# Nanobody mutations against an HMA domain-containing protein

The target was an HMA domain-containing protein from Alphaproteobacteria.

Target sequence: MKKFKNAILMTTLLIGLSLTSNMAFANTPSQALVTVNGLVCDFCARALDKVFTKQEAVEDIDVNLDTKLITIDFKPEQSLEEEKIKELITDSGYDVVDVEFKE

Starting nanobody, numbered sequentially along the chain: QVQLVESGGGLVQVGGSLRLSCVVSGSISDDYDIGWYRQAPGKRREMVADITSGGSADYAGSVKGRFTISRDNAKKTSYLQMNNVKPEDTGVYYCRLVGYNIYWGQGTQVTVSS

Predicted complex (target, then binder):
């Protein structure tokens, strides 16, 4: 009985941890400004757009590879952690130079 | 430089129809996705419809069955056909292009009157 309740709590905690990671910020940023390097393609923004718009916390993404700047707008009181942003961008074929959060 | 210019906005009666156009100009790869977003006063900008380079369309639940997105690749133009419009469809409509970069138009006002 107690071990079954603990297993349910562990499952709920894992789901809550994903949302809690976003809520860990004392001042929730409204944007992340990501400076990137690399990648040569004609349709580079599609992968970034698909990957980031699937994230519940993301309201919008802007991609300007001429300035090498990706701007991620978050929904109110939501954000992504820096390590998640780096993962998503690296998996899309870019090198992350810098991540700056704005509020 | 890539530019997006929306047109066709204006005043439309509830239950009426309106067609928006987005013309893409400048030097850009032909392989892009394009969509329509809208922003009502005091609300956040929201996706309305999107059409991929291959012609696959997707819609927000609030507009399914009423709005139709299309594209004419020869004219580099996307259309949003708005049928059976409702007061909540009022707002500034923006086209958004996903290609090498992400590009936005300046928007066109749609006002639904009763």
């Amino acid at each position: 009985m107690k071990k079954f309740k603990n297993a349910i709590l562990m499952t709920t905690l894992l789901i809550g941890l994903s949302l809690t990671s976003n809520m860990a910020f004392a001042n929730t940023p409204s944007q992340a400004l990501v400076t990137v390097n690399g990648l040569v393609c004609d349709f580079c923004a599609r992968a970034l757009d698909k990957v980031f718009t699937k994230q519940e916390a993301v309201e919008d993404i802007d991609v300007n590879l001429d300035t090498k700047l990706i701007t991620i707008d978050f929904k109110p009181e939501q954000s992504l952690e820096e390590e998640k942003i780096k993962e998503l961008i690296t998996d899309s074929g870019y090198d992350v130079v810098d991540v700056e959060f704005k509020e | 430089q890539v530019q997006l210019v929306e047109s066709g906005g204006g005043l439309v009666q509830v239950g009426g129809s309106l067609r928006l156009s987005c013309v893409v100009s400048g030097s850009i790869s032909d392989d892009y996705d394009i969509g329509w977003y809208r922003q009502a006063p005091g609300k956040r900008r929201e996706m309305v419809a999107d059409i991929t380079s291959g012609g696959s369309a997707d819609y927000a639940g609030s507009v399914k069955g009423r709005f139709t997105i299309s594209r004419d690749n020869a004219k580099k133009t996307s259309y949003l056909q708005m049928n059976n419009v409702k007061p909540e469809d009022t707002g500034v409509y923006y086209c958004r292009l996903v290609g090498y970069n992400i590009y936005w138009g300046q928007g066109t006002q749609v006002t639904v009157s009763s």

All structures and changes in binding described here were computational predictions, not laboratory measurements.

## Design 1: Ser53→Ile

Ser53, in the binder's CDR2, was hydrogen-bonded to target Arg46. Placed in the starting design, Ser53→Ile seemed inconsequential for predicted binding. The isoleucine only grazed target Phe43, and both the hydrogen bond and a salt bridge from binder Asp31 to target Arg46 disappeared. Neither appeared essential. The starting design remained the parent.

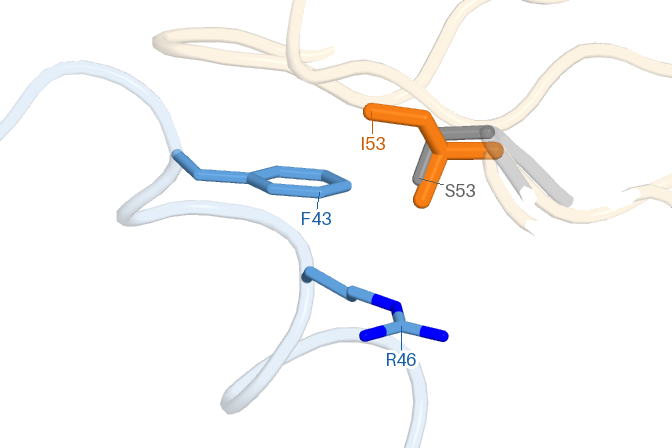
Ser53→Ile near target Phe43 and Arg46, with the old side chain in gray, the new one in orange and target residues in blue. These views use one predicted model apiece and draw its polar contacts as dashes; the text follows the consensus of the predictions, so the two can differ.

## Design 2: Gly99→Ile

Gly99, in CDR3, made a backbone-to-backbone hydrogen bond with Ala45 in the target's helix. The Gly99→Ile variant's predicted interaction was far weaker than the parent's, and it was dropped. No reliable bound arrangement emerged. With the backbone so close to the helix, there was probably little room for a side chain.

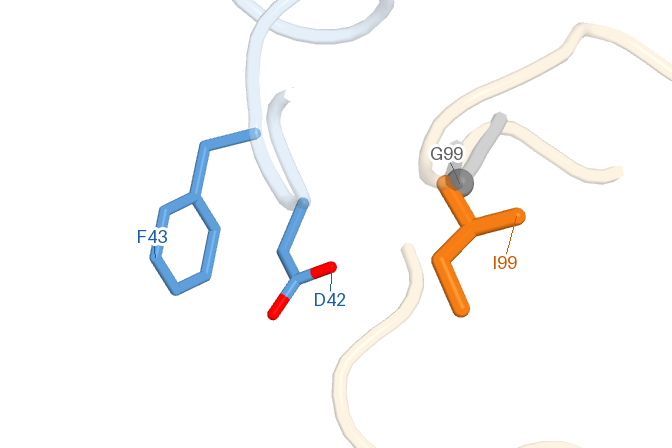
Gly99→Ile with target Asp42 and Phe43.

## Design 3: Tyr100→Arg

Tyr100, also in CDR3, rested against target Leu65 and shared a backbone hydrogen bond with target Asp42. With Tyr100→Arg, the binder was predicted to bind better, and this design became the parent.

The arginine kept the backbone bond, lay along the target's Val40–Cys41–Asp42 loop and formed a salt bridge with target Asp66. A long, positively charged side chain probably suited this acidic patch. Elsewhere, binder Arg45 paired with target Asp60 and binder Gly99 gained a backbone bond to target Cys44, while binder Asp31 lost its salt bridge to target Arg46.

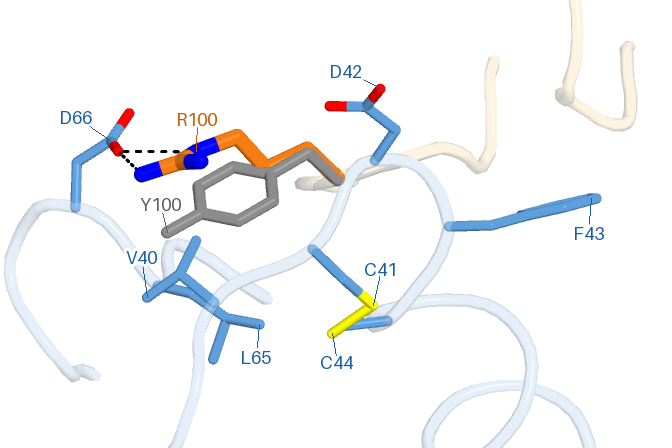
Tyr100→Arg with target Val40 through Cys44, Leu65 and Asp66.

## Design 4: Asp33→Val

Asp33, in CDR1, lay against target Phe43 and Arg46 and formed a salt bridge with the latter. Predicted affinity stayed about level with Asp33→Val, which was not kept. Valine touched both target residues without the salt bridge, suggesting that a compact side chain could manage here without a charge.

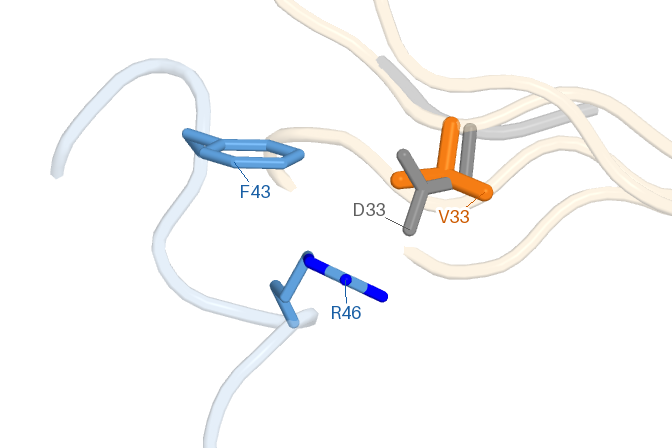
Asp33→Val with target Phe43 and Arg46.

## Design 5: Asp31→Arg and Arg100→Lys

In the parent, CDR1 residue Asp31 touched target Phe43, while Arg100 ran along the target's Val40–Asp42 loop and paired with Asp66. Together, Asp31→Arg and Arg100→Lys appeared favorable to predicted binding, and both were carried forward.

Arg31 still touched target Phe43, and Lys100 preserved the loop packing, backbone bond and salt bridge. These unchanged contacts did not explain the gain, and this design alone could not assign it to either mutation.

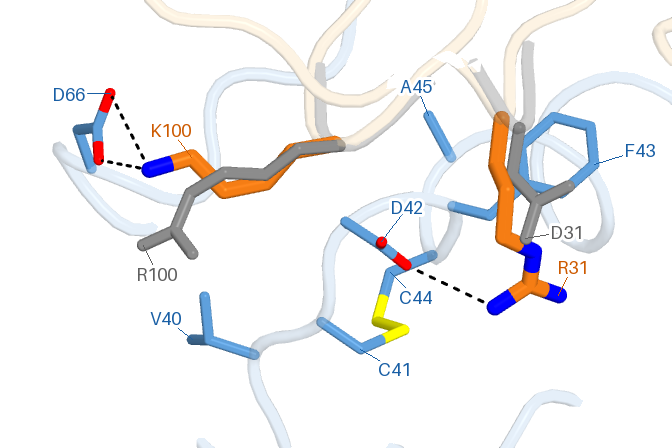
Asp31→Arg and Arg100→Lys with target Val40 through Ala45 and Asp66.

## Design 6: Asp33→Leu

In the new parent, Asp33 contacted target Phe43 and was salt-bridged to target Arg46. The modelled interaction of the Asp33→Leu variant lost a great deal of strength, and the parent was retained. The complex could not be modelled with confidence. Since valine had been tolerated, losing the charge was unlikely to be the whole cause, and leucine's shape may have fitted poorly.

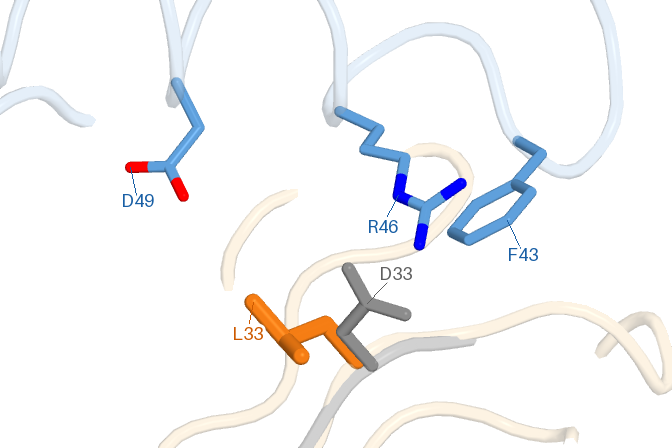
Asp33→Leu, overlaid on the parent's pose, with target Phe43, Arg46 and Asp49.

## Design 7: Asp33→Glu

This mutation lengthened the acidic side chain that met target Phe43 and Arg46. Giving the binder Asp33→Glu brought little change in expected binding, so Asp33 stayed. Glutamate packed against both residues and formed salt bridges with target Arg46 and Lys50, while binder Ser53 lost contact with target Phe43. The added ion pair may have been worth little, as is common on solvent-exposed surfaces.

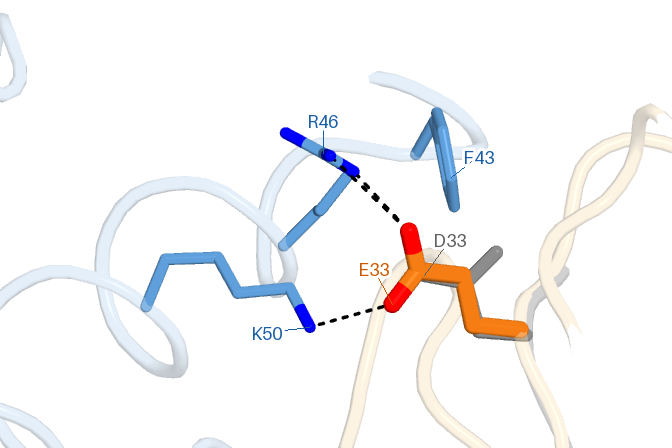
Asp33→Glu with target Phe43, Arg46 and Lys50.

## Design 8: Ser53→Phe and Asn101→Phe

Ser53 sat against target Phe43. Asn101, in CDR3, lay along target Val63 and Asn64 and hydrogen-bonded to the Leu65 backbone and to Asp66. With Ser53→Phe and Asn101→Phe together, predicted affinity fell sharply, and neither was kept.

No dependable pose was found. Phenylalanine could not have reproduced the side-chain hydrogen bonding of Asn101, which made that mutation a plausible cause, but the pair was never separated.

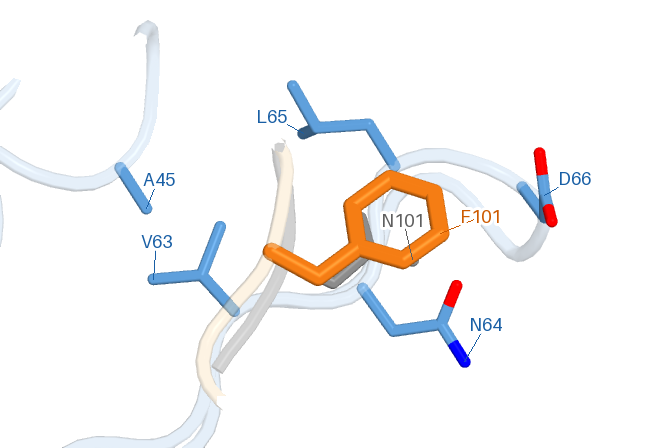
Asn101→Phe with target Ala45 and Val63 through Asp66.

## Design 9: Arg31→Leu

Arg31 leaned on target Phe43. In the parent, Arg31→Leu seemed to make little difference to predicted binding and was not adopted. Leucine kept the Phe43 contact, and binder Asp33 gained packing against target Arg46. Position 31 therefore did not appear to need a positive charge.

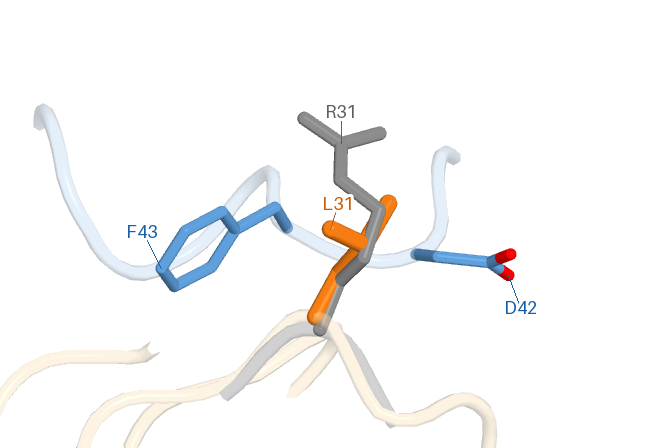
Arg31→Leu with target Asp42 and Phe43.

## Design 10: Val98→Lys

Val98, in CDR3, sat against Ala45, Arg46 and Asp49 on the target's helix. The Val98→Lys variant's computed interaction fell far below the parent's, and it was discarded. Its placement on the target was uncertain. Although target Asp49 offered a possible partner, lysine may have brought a positive charge too close to target Arg46, at a spot previously covered by a nonpolar group.

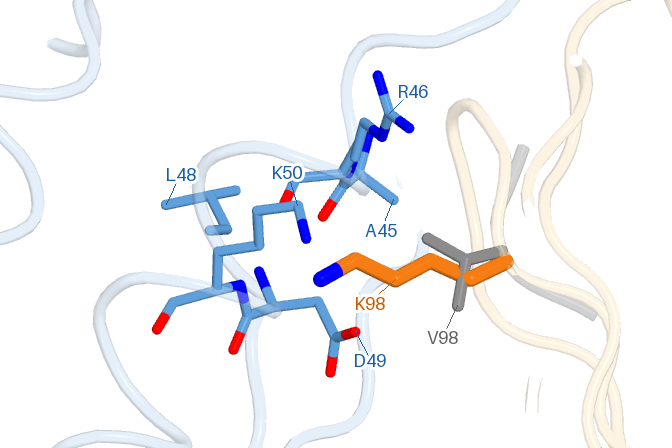
Val98→Lys, overlaid on the parent's pose, with target Ala45, Arg46, Leu48, Asp49 and Lys50.

## Design 11: Arg31→Asp

This mutation restored the starting residue at position 31, where arginine touched target Phe43, and left Lys100 in place. Taking on Arg31→Asp cost the binder predicted binding strength, so Arg31 stayed.

Aspartate still touched Phe43, so the contacts offered no explanation. With arginine and leucine performing alike, the likely liability was a negative charge near target Asp42. This reversion also indicated that Asp31→Arg had contributed to the gain in design 5.

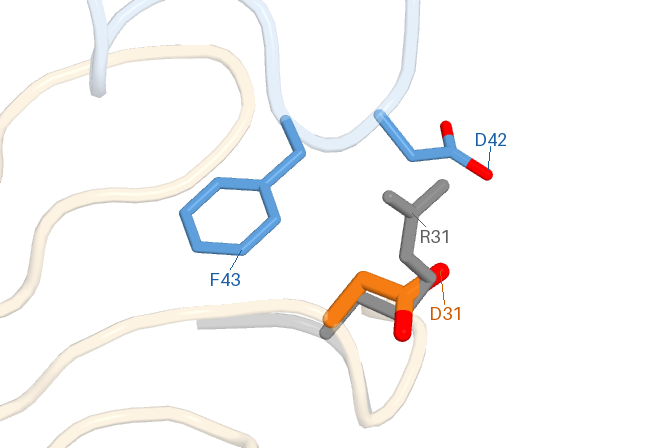
Arg31→Asp with target Asp42 and Phe43.

## Design 12: Val98→Ala

This mutation shortened the side chain covering target Ala45, Arg46 and Asp49. Predicted affinity went down with Val98→Ala, and the parent stood.

Of those residues, alanine reached only Asp49. Binder Asp33 gained packing on target Arg46 and a salt bridge to target Lys50, and binder Gly99 gained a backbone bond to Arg46. However, binder Asp33 and Ser53 left target Phe43, and binder Arg45 lost target Asp60. The rearrangement apparently could not make up for the reduced coverage of the helix.

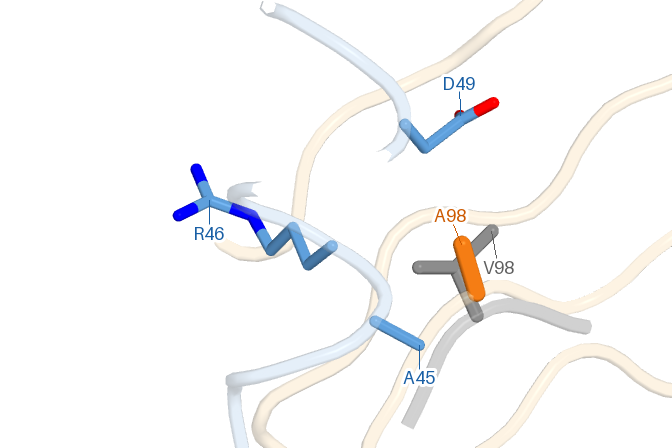
Val98→Ala with target Ala45, Arg46 and Asp49.

## Design 13: Gly99→Asp

Gly99 in this parent made backbone hydrogen bonds with target Cys44 and Ala45. Gly99→Asp appeared highly unfavorable to predicted binding and was rejected.

Those bonds vanished, and aspartate only brushed target Asp42, Ala45 and Arg46. Binder Arg31 gained a backbone hydrogen bond with target Arg46, but binder Asp33 and Ser53 lost target Phe43, and binder Lys100 lost target Cys41. The similar result with isoleucine suggested that this close approach needed glycine's small size or backbone freedom.

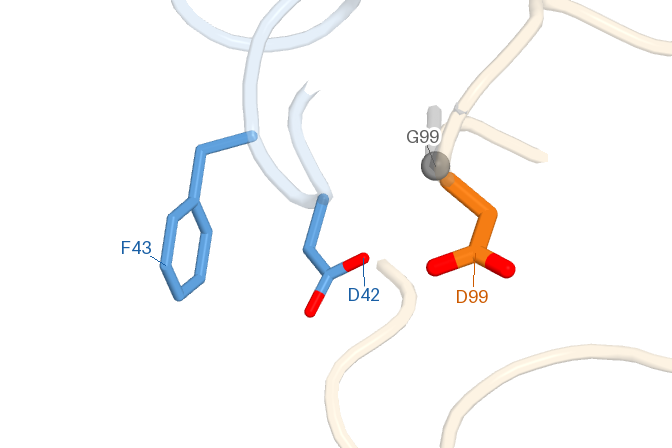
Gly99→Asp with target Asp42 and Phe43.

## Design 14: Lys100→Phe

Lys100 followed the target's Val40–Asp42 loop, with a backbone bond to Asp42 and a salt bridge to Asp66. The Lys100→Phe variant's predicted interaction was weaker than the parent's, so lysine was retained. Phenylalanine kept the loop packing and backbone bond and also touched target Leu65, but it lacked the salt bridge. As with the original tyrosine, aromatic packing seemed a poorer match here than positive charge.

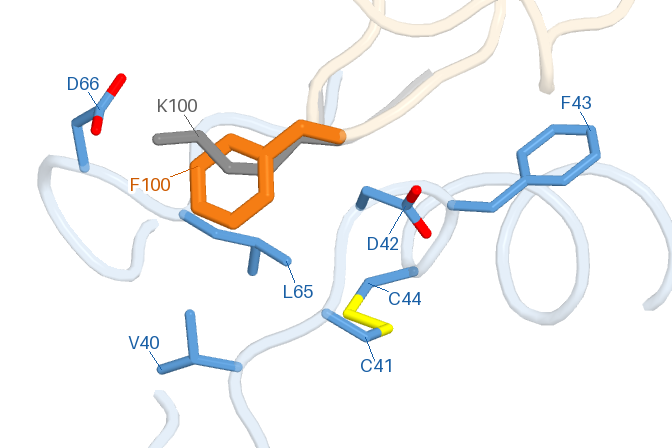
Lys100→Phe with target Val40 through Cys44, Leu65 and Asp66.

## Design 15: Tyr32→Trp

Tyr32, in CDR1, made only glancing contact with target Phe43. With Tyr32→Trp, the binder was expected to bind about as well as before, and the parent was unchanged. Tryptophan was equally peripheral, and binder Ser53 slipped off target Phe43. The larger ring apparently found little extra surface to cover.

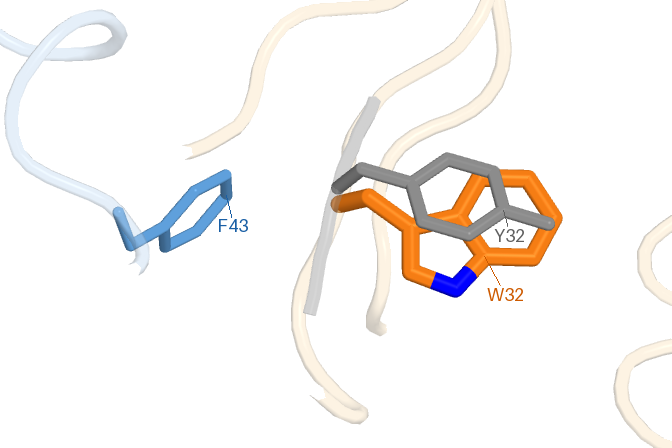
Tyr32→Trp with target Phe43.

## Design 16: Val98→Trp

This mutation put a large aromatic group where valine had met target Ala45, Arg46 and Asp49. Predicted affinity rose with Val98→Trp, and this design became the parent.

Tryptophan packed against target Arg46 and Asp49 and hydrogen-bonded to Asp49. Target Arg46 also gained packing from binder Asp33 and a salt bridge from binder Asp50. Binder Arg45, Ser53 and Ile102 lost their contacts with target Asp60, Phe43 and Asp49, respectively. The indole probably covered the helix better than valine or alanine, while offering a hydrogen-bond donor without lysine's charge.

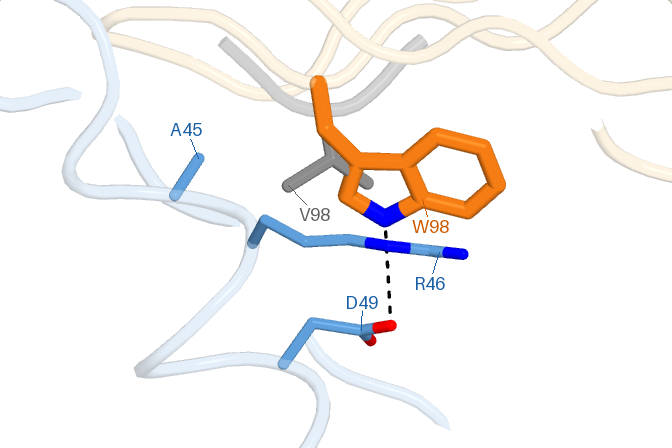
Val98→Trp with target Ala45, Arg46 and Asp49.

## Design 17: Asp33→Leu in the Trp98 parent

Asp33 now packed against target Phe43 and Arg46 and shared the Arg46 charge pairing with binder Asp50. In this parent, Asp33→Leu seemed strongly unfavorable to modelled binding and was not kept.

Leucine touched only Arg46, and the salt bridges from binder positions 33 and 50 both disappeared. It may have disturbed the arrangement around Arg46, although the contacts did not fully explain why leucine fared so much worse than valine had in an earlier parent.

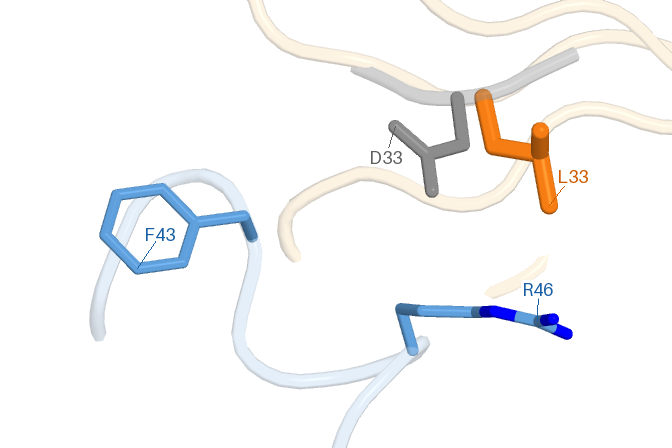
Asp33→Leu with target Phe43 and Arg46.

## Design 18: Asp33→Tyr and Ile102→Phe

Asp33 met target Phe43 and paired with Arg46. Ile102, in CDR3, lay along the target's Ile61–Val63 strand, with a backbone hydrogen bond to Val63. The variant carrying Asp33→Tyr and Ile102→Phe lost predicted strength against the parent, and both mutations were dropped.

Tyr33 kept the packing but not the salt bridge. Phe102 kept the strand contacts and also reached target Ala45 and Asp49. Binder Arg44 shifted its packing from target Glu59 to Lys75, binder Asp58 paired with target Lys50, and Trp98 touched target Ala45. Meanwhile, binder Ser29 and Arg31 lost target Asp42 and Phe43, respectively. The added bulk may have shifted the binder, but neither mutation could be blamed individually.

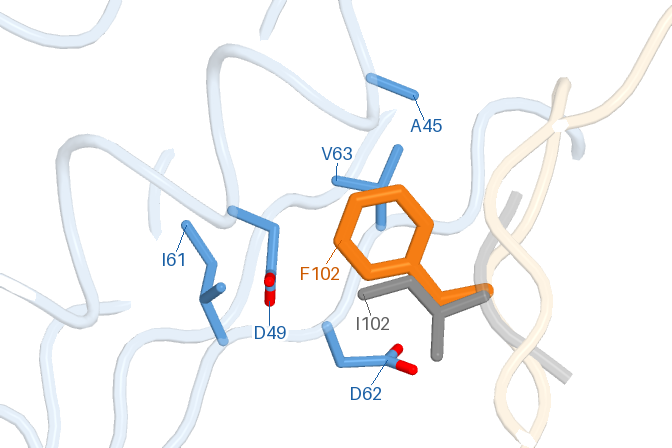
Ile102→Phe with target Ala45, Asp49 and Ile61 through Val63.

## Design 19: Arg96→Gln

Arg96, at the base of CDR3, formed a salt bridge with target Asp60 and a hydrogen bond to the target's Ile61 backbone. On taking Arg96→Gln, the binder suffered a large loss of predicted binding, and the parent was kept. No credible complex was obtained. Shorter and neutral, glutamine probably could not hold this acidic strand as arginine had.

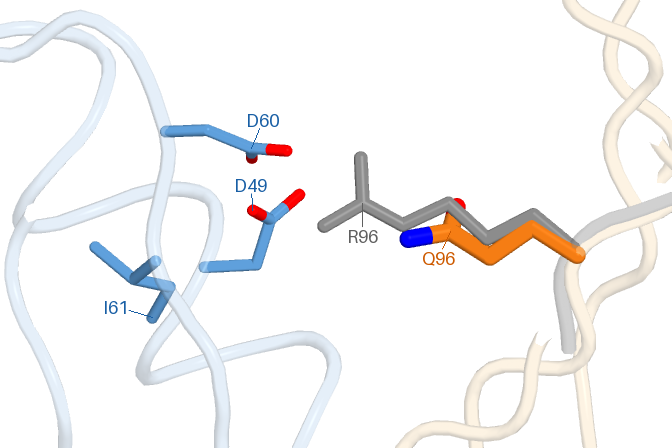
Arg96→Gln, overlaid on the parent's pose, with target Asp49, Asp60 and Ile61.

## The best design

Design 16 was the best overall, carrying Asp31→Arg, Val98→Trp and Tyr100→Lys relative to the start. It was predicted to bind far better than the starting nanobody, with a confidently modelled interface.

Final sequence: QVQLVESGGGLVQVGGSLRLSCVVSGSISDRYDIGWYRQAPGKRREMVADITSGGSADYAGSVKGRFTISRDNAKKTSYLQMNNVKPEDTGVYYCRLWGKNIYWGQGTQVTVSS

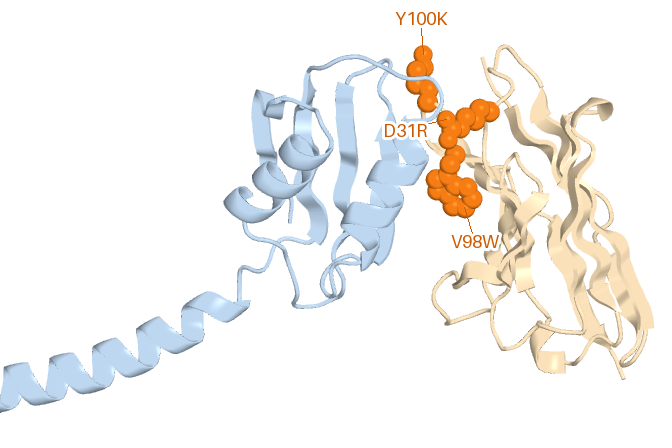
The whole final complex, with the target in pale blue, the binder in pale orange and the side chains that differ from the start as orange spheres.

## What the predictions favored against this target

CDR3 carried most of the modelled interface. The predictions favored arginine at binder position 96 for target Asp60, a large, uncharged tryptophan at 98 against target Arg46 and Asp49, and glycine at 99 for backbone bonding to the helix. At 100 they favored lysine or arginine, reaching along the target loop to Asp66. Binder Asn101 hydrogen-bonded to target Leu65 and Asp66, and Ile102 paired with the strand at Val63. Both looked worth keeping, although each was changed only alongside another mutation.

Outside CDR3, binder position 31, against target Phe43, accepted arginine or leucine. Position 33, facing target Arg46, accepted aspartate, glutamate or valine. Tyr32→Trp and Ser53→Ile offered no predicted gain. The salt bridges from binder Arg44 to target Glu59 and from binder Asp50 to target Arg46 were present in the final model but were never tested by mutating those residues.

The predictions weighed most heavily against replacing Arg96 or Gly99, and against lysine at 98 or leucine at 33. They also disfavored aspartate at 31, alanine at 98 and an aromatic residue at 100. Overall, they favored positive charge toward the target's Asp60 and Asp66, broad coverage of its helix and room for the CDR3 backbone to approach closely.